Biochemist: The target is a DNA alkylation repair protein from Rhodobacterales: MVEGWVSAPHLWTRRAALVMTLPWTRQNFPRPAELAVRDRVLGWCATLAPDRDWFIQKAVAWWVRDLSRHDPARARQFLADHGETLKPFARKEAARHLTT

The starting nanobody, numbered sequentially like the target, is: QVQLQESGGGLVQAGGSLRLSCAASGRGLRIYVLGWFRQAPGKEREFVAAVFWREGDTYYADSVKGRFTISRDNAKNTVFLQMNSLKPEDTAVYYCAGVFLDDDDDDDDYYFYWGKGTQVTVSS

Backbone model:
């Protein structure tokens, strides 16, 4: 994981940070280090959920949706905590593979 | 399926330069972002640089800013990493990575692919 992204200028890191960390959603049996990466990125998603920029909303939605295929309980928790701050299209996309 | 093929790795002295290439190929190829990660032995794979294909926006890890430059050739679906002022801590396997879009009409599905990697070794 790129540790410097937390301290990087806010504008350039938002979209890139989410998109380029997508592979960390894909482990079915993640190690503790991989779980720590997921925790960090979900924290970023929570911070970015109120951002009205369409590309940011789409990136958050993709991340949570992809995670839901590998850890649905964690994805449901994120949506319970932050789903109302997402735009409607992003909330729907993030939940696409979750059973309601 | 998408295939990513890296080239340009090798052994170089500290302070030297290398240029990596990664060509993307496949049917229905639509690149969203293409870039580079690296992994040193016993470490997690870490982000190096990326370019968003349509807008051309580039992003760099702090550890390589000012030394590495990412660029692209749109016609060849190829991304390049120019690595200058190399340090021993840059020693790693460098992986091309990309996010690609599916063109289905109501679907914003994406696909993430890794390349096979190319070794970069920087001697002191």
């Amino acid at each position: 994981m790129v540790e410097g992204w937390v301290s990087a200028p806010h504008l350039w890191t938002r979209r890139a940070a989410l998109v380029m960390t997508l592979p960390w959603t894909r482990q079915n049996f993640p190690r503790p280090a991989e779980l720590a990466v997921r925790d960090r990125v979900l924290g970023w998603c929570a911070t970015l959920a109120p951002d009205r920029d369409w590309f940011i909303q789409k990136a958050v939605a993709w991340w949570v949706r992809d995670l839901s295929r590998h850890d649905p309980a964690r994805a449901r928790q994120f949506l319970a905590d932050h789903g109302e701050t997402l735009k409607p299209f992003a909330r729907k996309e993030a939940a696409r593979h979750l059973t309601t | 399926q998408v295939q990513l093929q890296e080239s340009g790795g090798g052994l170089v002295q500290a302070g030297g330069s290398l240029r990596l290439s990664c060509a993307a190929s496949g049917r229905g190829l639509r690149i969203y972002v293409l870039g580079w990660f690296r992994q040193a032995p016993g470490k997690e794979r870490e982000f190096v640089a990326a370019v968003f294909w349509r807008e051309g926006d580039t992003y760099y890890a702090d550890s390589v800013k000012g030394r590495f430059t990412i660029s692209r050739d749109n016609a060849k679906n190829t991304v390049f990493l120019q690595m200058n002022s190399l340090k021993p801590e840059d020693t790693a396997v460098y992986y091309c990575a990309g996010v690609f879009l599916d063109d289905d009409d109501d679907d914003d599905d994406y696909y993430f692919y890794w390349g096979k990697g190319t070794q970069v070794t920087v001697s002191s």

Structural biologist: All structures and binding effects here are predicted, not measured.

Biochemist: How does the binder swap Ala50Arg rate?

Structural biologist: Very harmful, most likely. Ala50 in CDR2 makes no steady contact but lies near target Met20. With arginine, no reliable complex emerges, perhaps because a long, charged side chain cannot fit there.

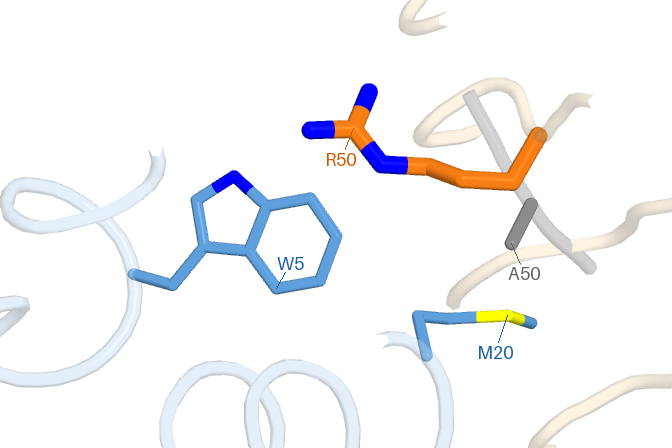
Ala50Arg near target Trp5 and Met20, with the old side chain gray, the new one orange and target residues blue. Dashes in these pictures mark polar contacts in a single prediction; the text counts only contacts that most of the models share.

Biochemist: Does Leu34Met improve, impair or maintain binding?

Structural biologist: It likely maintains it. Neither side chain at this CDR1 position holds a target contact, although binder Phe52 slips off target Val19. The starting design stays.

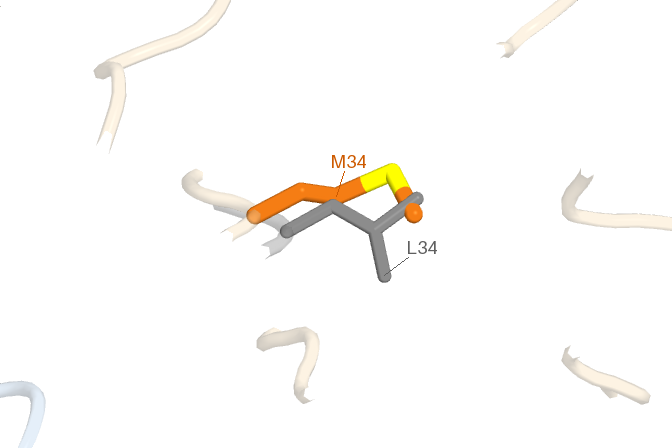
Leu34Met, with no target residue close enough to draw.

Biochemist: Does Ala50Gly + Asp107Ser + Phe112Tyr loosen the hold?

Structural biologist: Yes, the predicted hold is weaker. In CDR3, Asp107 pairs with target Arg96 and Phe112 rests on target Pro23. The swaps remove that charge, add a hydroxyl to the ring and strip position 50 of its methyl. The pose becomes uncertain, and I cannot single out a cause.

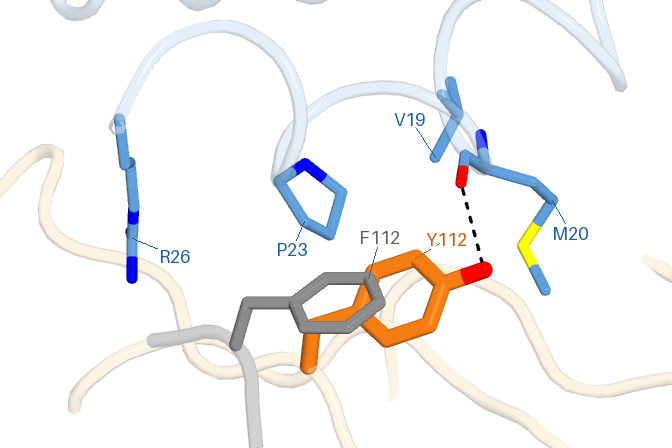
Phe112Tyr beside target Val19, Met20, Pro23 and Arg26.

Biochemist: Does Tyr59Met + Leu101Phe + Asp107Gln give better affinity than the best design so far?

Structural biologist: No, poorer predicted affinity, with no dependable pose. Three contacts are altered together: CDR2's Tyr59 against target Trp12 and Ala16, CDR3's Leu101 against target Trp62, and the Asp107 salt bridge.

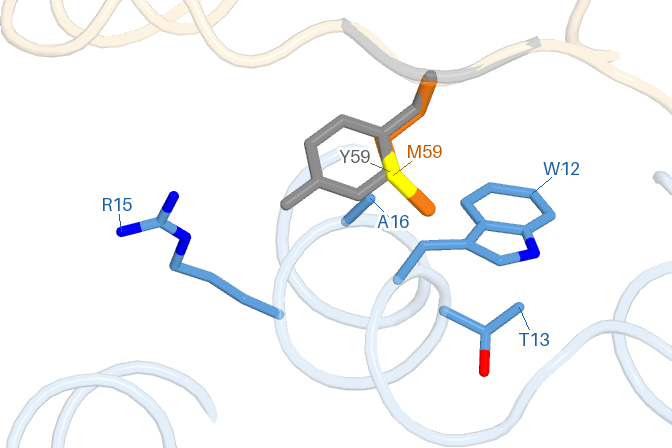
Tyr59Met laid onto the earlier pose, near target Trp12, Thr13, Arg15 and Ala16.

Biochemist: Does Asp57Glu + Tyr110Met leave binding intact?

Structural biologist: No, modelled binding suffers badly and the placement is unclear. Asp57 in CDR2 pairs with target Arg15. Tyr110 in CDR3 nestles among target Leu22, Arg26, Trp62 and Asp66, hydrogen-bonding to the last. Glutamate keeps its charge, whereas methionine offers neither ring nor hydroxyl, so I suspect position 110.

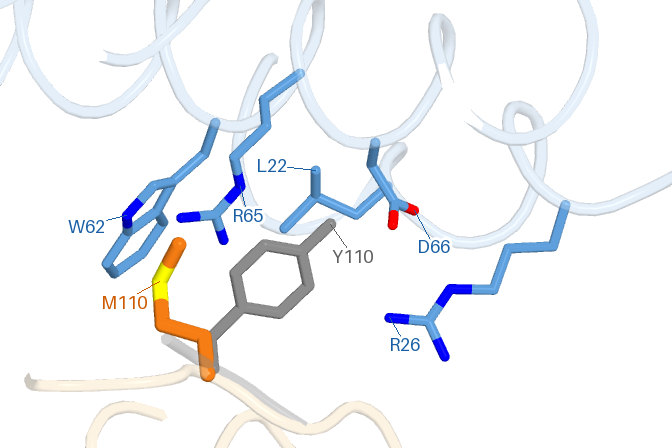
Tyr110Met laid onto the earlier pose, among target Leu22, Arg26, Trp62, Arg65 and Asp66.

Biochemist: How would you rate Phe112Trp?

Structural biologist: Harmful, most likely. Phenylalanine lies against target Pro23, while tryptophan yields no trustworthy pose. The larger ring may be too much for that space.

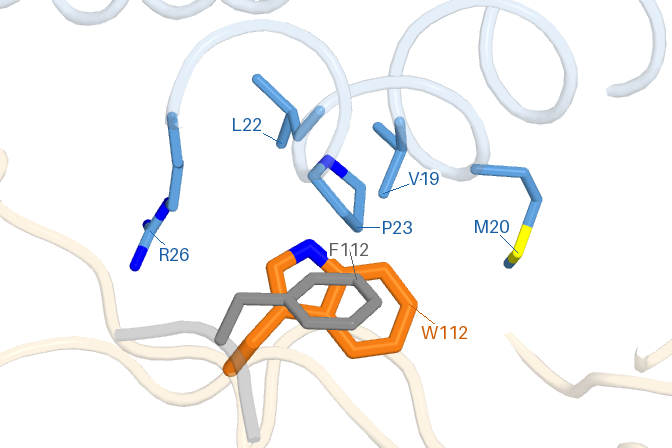
Phe112Trp beside target Val19, Met20, Leu22, Pro23 and Arg26.

Biochemist: What is your estimate for Phe52Arg + Tyr110His?

Structural biologist: It likely impairs binding, and the pose is unresolved. Phe52 in CDR2 covers target Arg15, Ala16 and Val19, so arginine would bring like charges together. Histidine may fall short of target Asp66. Either could be responsible.

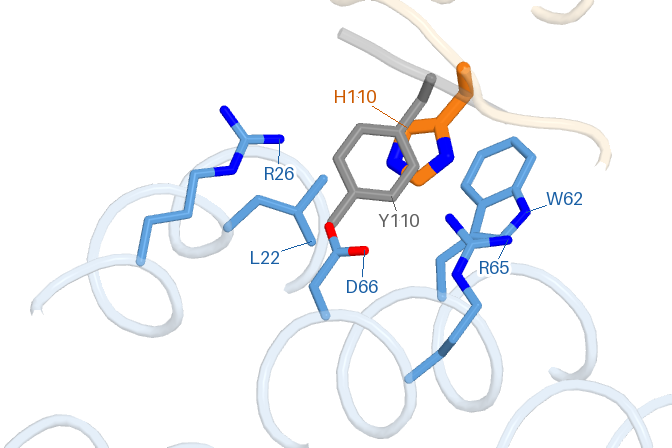
Tyr110His among target Leu22, Arg26, Trp62, Arg65 and Asp66.

Biochemist: Does Leu34Met + Asp57Glu + Asp108Trp reduce the grip?

Structural biologist: No, the predicted grip is firmer, making this the best design so far. Asp108 in CDR3 had a salt bridge to target Lys58. Tryptophan instead spreads across target Lys58, Ala61, Trp62, Phe89 and Glu93, keeping a backbone hydrogen bond to Trp62 and adding one to Arg65.

Glu57 trades target Arg15 for packing on Trp12, and Met34 still makes no steady contact. The binder also loses Asp107's salt bridge and Phe52's contact with Val19. Burying the broad indole plausibly outweighs these losses, though this candidate does not isolate it.

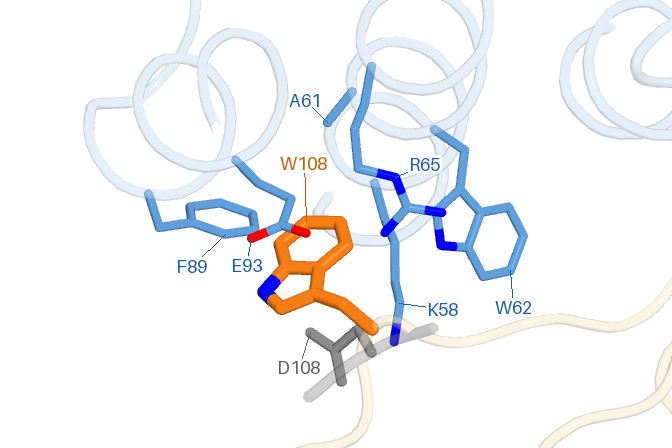
Asp108Trp among target Lys58, Ala61, Trp62, Arg65, Phe89 and Glu93.

Biochemist: Does Gly28Thr raise affinity over that design?

Structural biologist: Yes, computed affinity is better, and the swap is kept. Neither residue at this CDR1 position steadily touches the target, so contacts do not explain the gain.

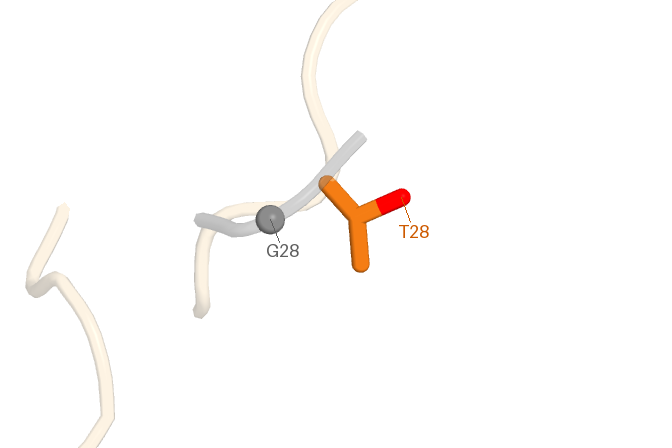
Gly28Thr, with the old binder laid onto the new pose and no target residue close enough to draw.

Biochemist: Does binding survive Phe52Glu?

Structural biologist: No, it is predicted to weaken sharply. The ring lay against target Arg15 and Ala16, but glutamate only grazes Arg15, and binder Glu55 loses its salt bridge to that arginine. Binder Tyr59 gains a contact with target Trp5, apparently too little to compensate. A nearby positive charge does not make an acid a good substitute for packing.

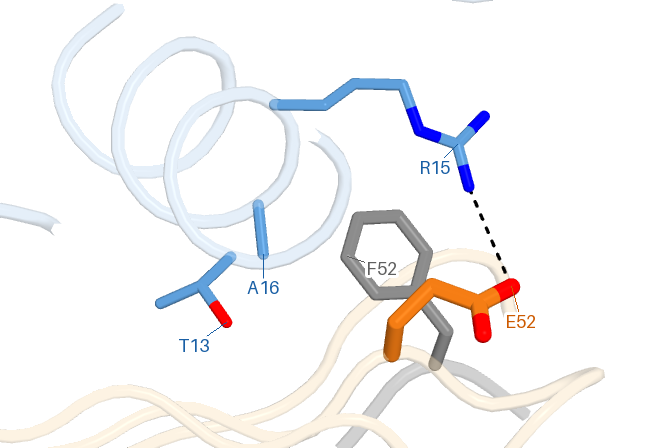
Phe52Glu near target Thr13, Arg15 and Ala16.

Biochemist: How does Arg54Ala + Tyr59Ser rate?

Structural biologist: Beneficial, most likely, and both swaps carry forward. Position 54 in CDR2 has no steady contact either way. Tyr59 leaned on target Trp12, Thr13 and Ala16, which serine merely brushes. Meanwhile binder Phe52 and Glu55 gain packing on Trp12, and binder Tyr32 hydrogen-bonds to target Arg15. Smaller side chains may let the loop settle, but the credit cannot be divided.

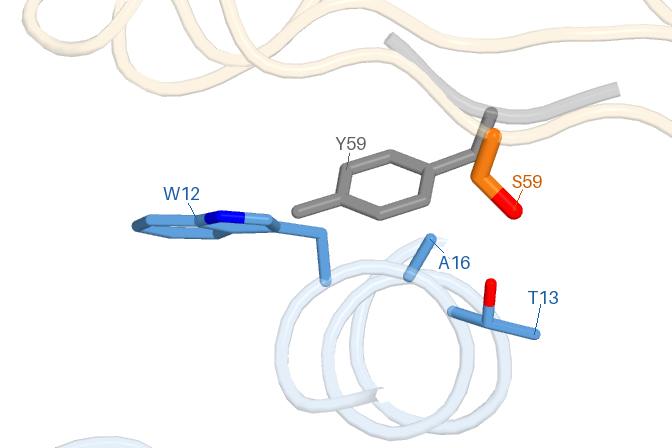
Tyr59Ser near target Trp12, Thr13 and Ala16.

Biochemist: Which way does Glu57Tyr move binding?

Structural biologist: It likely impairs it. Glu57 now both touches target Trp12 and hydrogen-bonds to it. Tyrosine keeps only the packing, and binder Ala50 loses a contact it has acquired with target Met20. The hydrogen bond seems more useful than another ring.

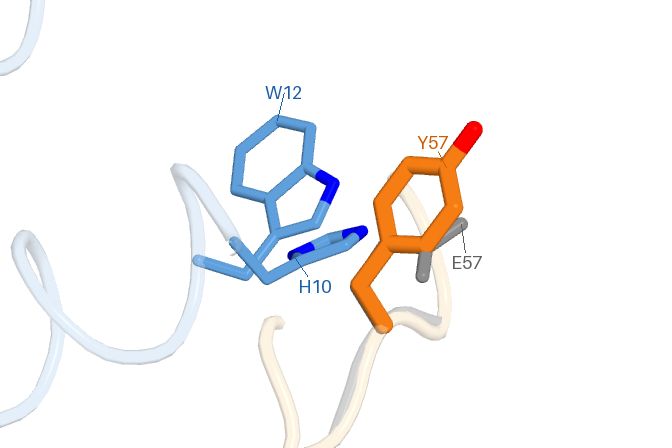
Glu57Tyr beside target His10 and Trp12.

Biochemist: Does Tyr32Gln + Glu57Trp + Trp108Thr weaken the hold?

Structural biologist: Yes, the predicted hold is far weaker, with no convincing pose. CDR1's Tyr32 contacts target Arg15, Val19 and Trp62. This candidate removes that ring, the glutamate bonded to target Trp12 and the broad packing of Trp108, so the blame may be shared.

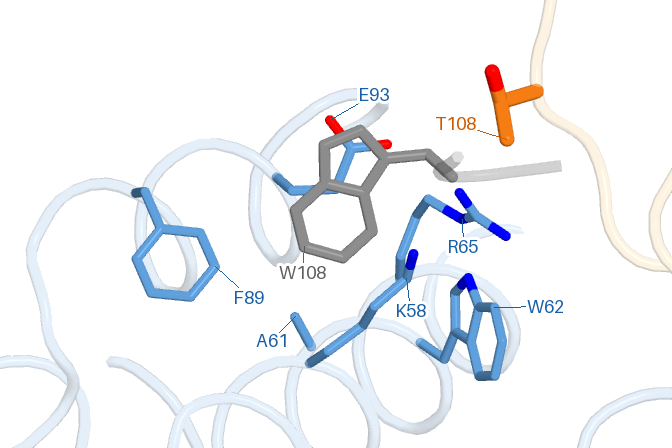
Trp108Thr laid onto the earlier pose, among target Lys58, Ala61, Trp62, Arg65, Phe89 and Glu93.

Biochemist: Does Val99Tyr + Phe112Leu offer better affinity?

Structural biologist: No, much poorer expected affinity, and the binder's position is uncertain. Val99 in CDR3 meets target Val19, while Phe112 now covers target Met20 and Pro23. Tyrosine may crowd the first site, and leucine may underfill the second.

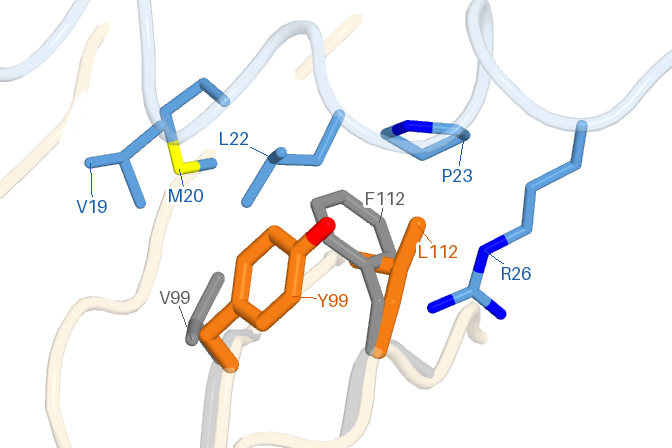
Val99Tyr + Phe112Leu laid onto the earlier pose, near target Val19, Met20, Leu22, Pro23 and Arg26.

Biochemist: Does Gly35Arg leave binding intact?

Structural biologist: No, modelled binding is severely impaired, without a credible pose. Gly35 in CDR1 just skims target Met20. As at position 50, arginine probably forces bulk and charge into a tight, nonpolar space.

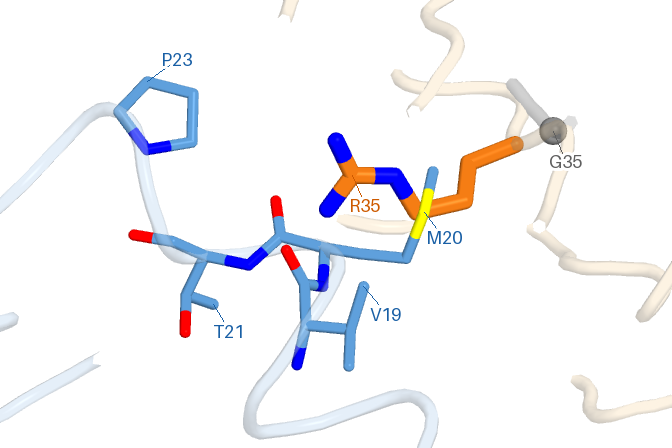
Gly35Arg laid onto the earlier pose, near target Val19, Met20, Thr21 and Pro23.

Biochemist: How do you rate Trp108Asp?

Structural biologist: Very harmful, most likely. Aspartate leaves the tryptophan's site, forming salt bridges with target Arg65 and Arg96 and a hydrogen bond with His97. Binder Ser59 and Tyr110 gain contacts, but framework Phe37 loses target Trp24, and framework Glu44 loses target Arg31 and Ala33. This lone reversal supports Trp108 as a source of the earlier gain: new salt bridges apparently cannot replace its packing.

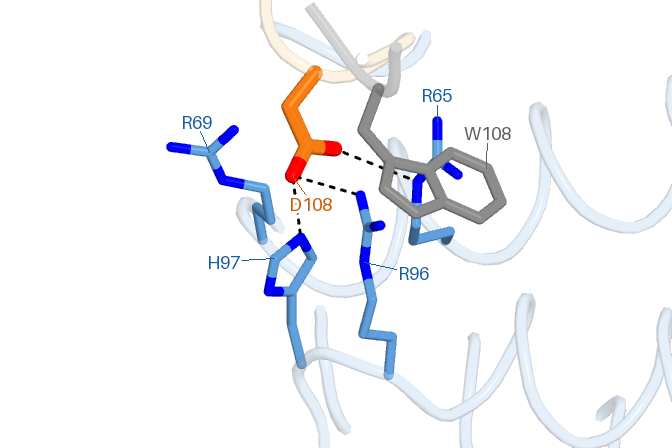
Trp108Asp near target Arg65, Arg69, Arg96 and His97, with the old binder laid onto the new pose.

Biochemist: Which design is best overall?

Structural biologist: The one carrying Gly28Thr + Leu34Met + Arg54Ala + Asp57Glu + Tyr59Ser + Asp108Trp. It is predicted to bind far better than the start, with a confidently modelled interface: QVQLQESGGGLVQAGGSLRLSCAASGRTLRIYVMGWFRQAPGKEREFVAAVFWAEGETSYADSVKGRFTISRDNAKNTVFLQMNSLKPEDTAVYYCAGVFLDDDDDDWDYYFYWGKGTQVTVSS

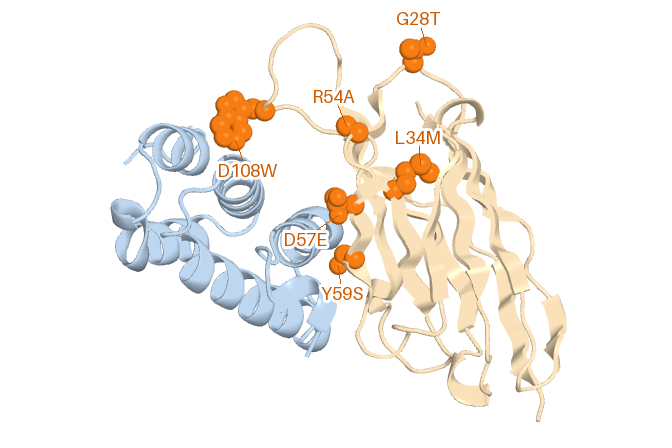
The final complex, with the target pale blue, the binder pale orange and side chains that differ from the start as orange spheres.

Biochemist: What does this target want from a binder?

Structural biologist: The predictions favor well-fitted aromatic rings: Trp108 across target Lys58, Trp62 and Phe89, Phe52 against target Trp12, Arg15 and Ala16, and Phe112 over target Met20 and Pro23. Binder Tyr32 and Tyr110 add packing and hydrogen bonds to target Arg15 and Asp66 respectively, though neither is swapped alone.

They also favor acids with specific partners, Glu55 at target Arg15 and Glu57 at target Trp12, and small residues at binder positions 35 and 50 near target Met20. Smaller side chains at 54 and 59 help as a pair. They disfavor arginine beside Met20, a larger ring at 112, tyrosine at 57, and trading the rings at 52 or 108 for acids, even with positive target residues nearby.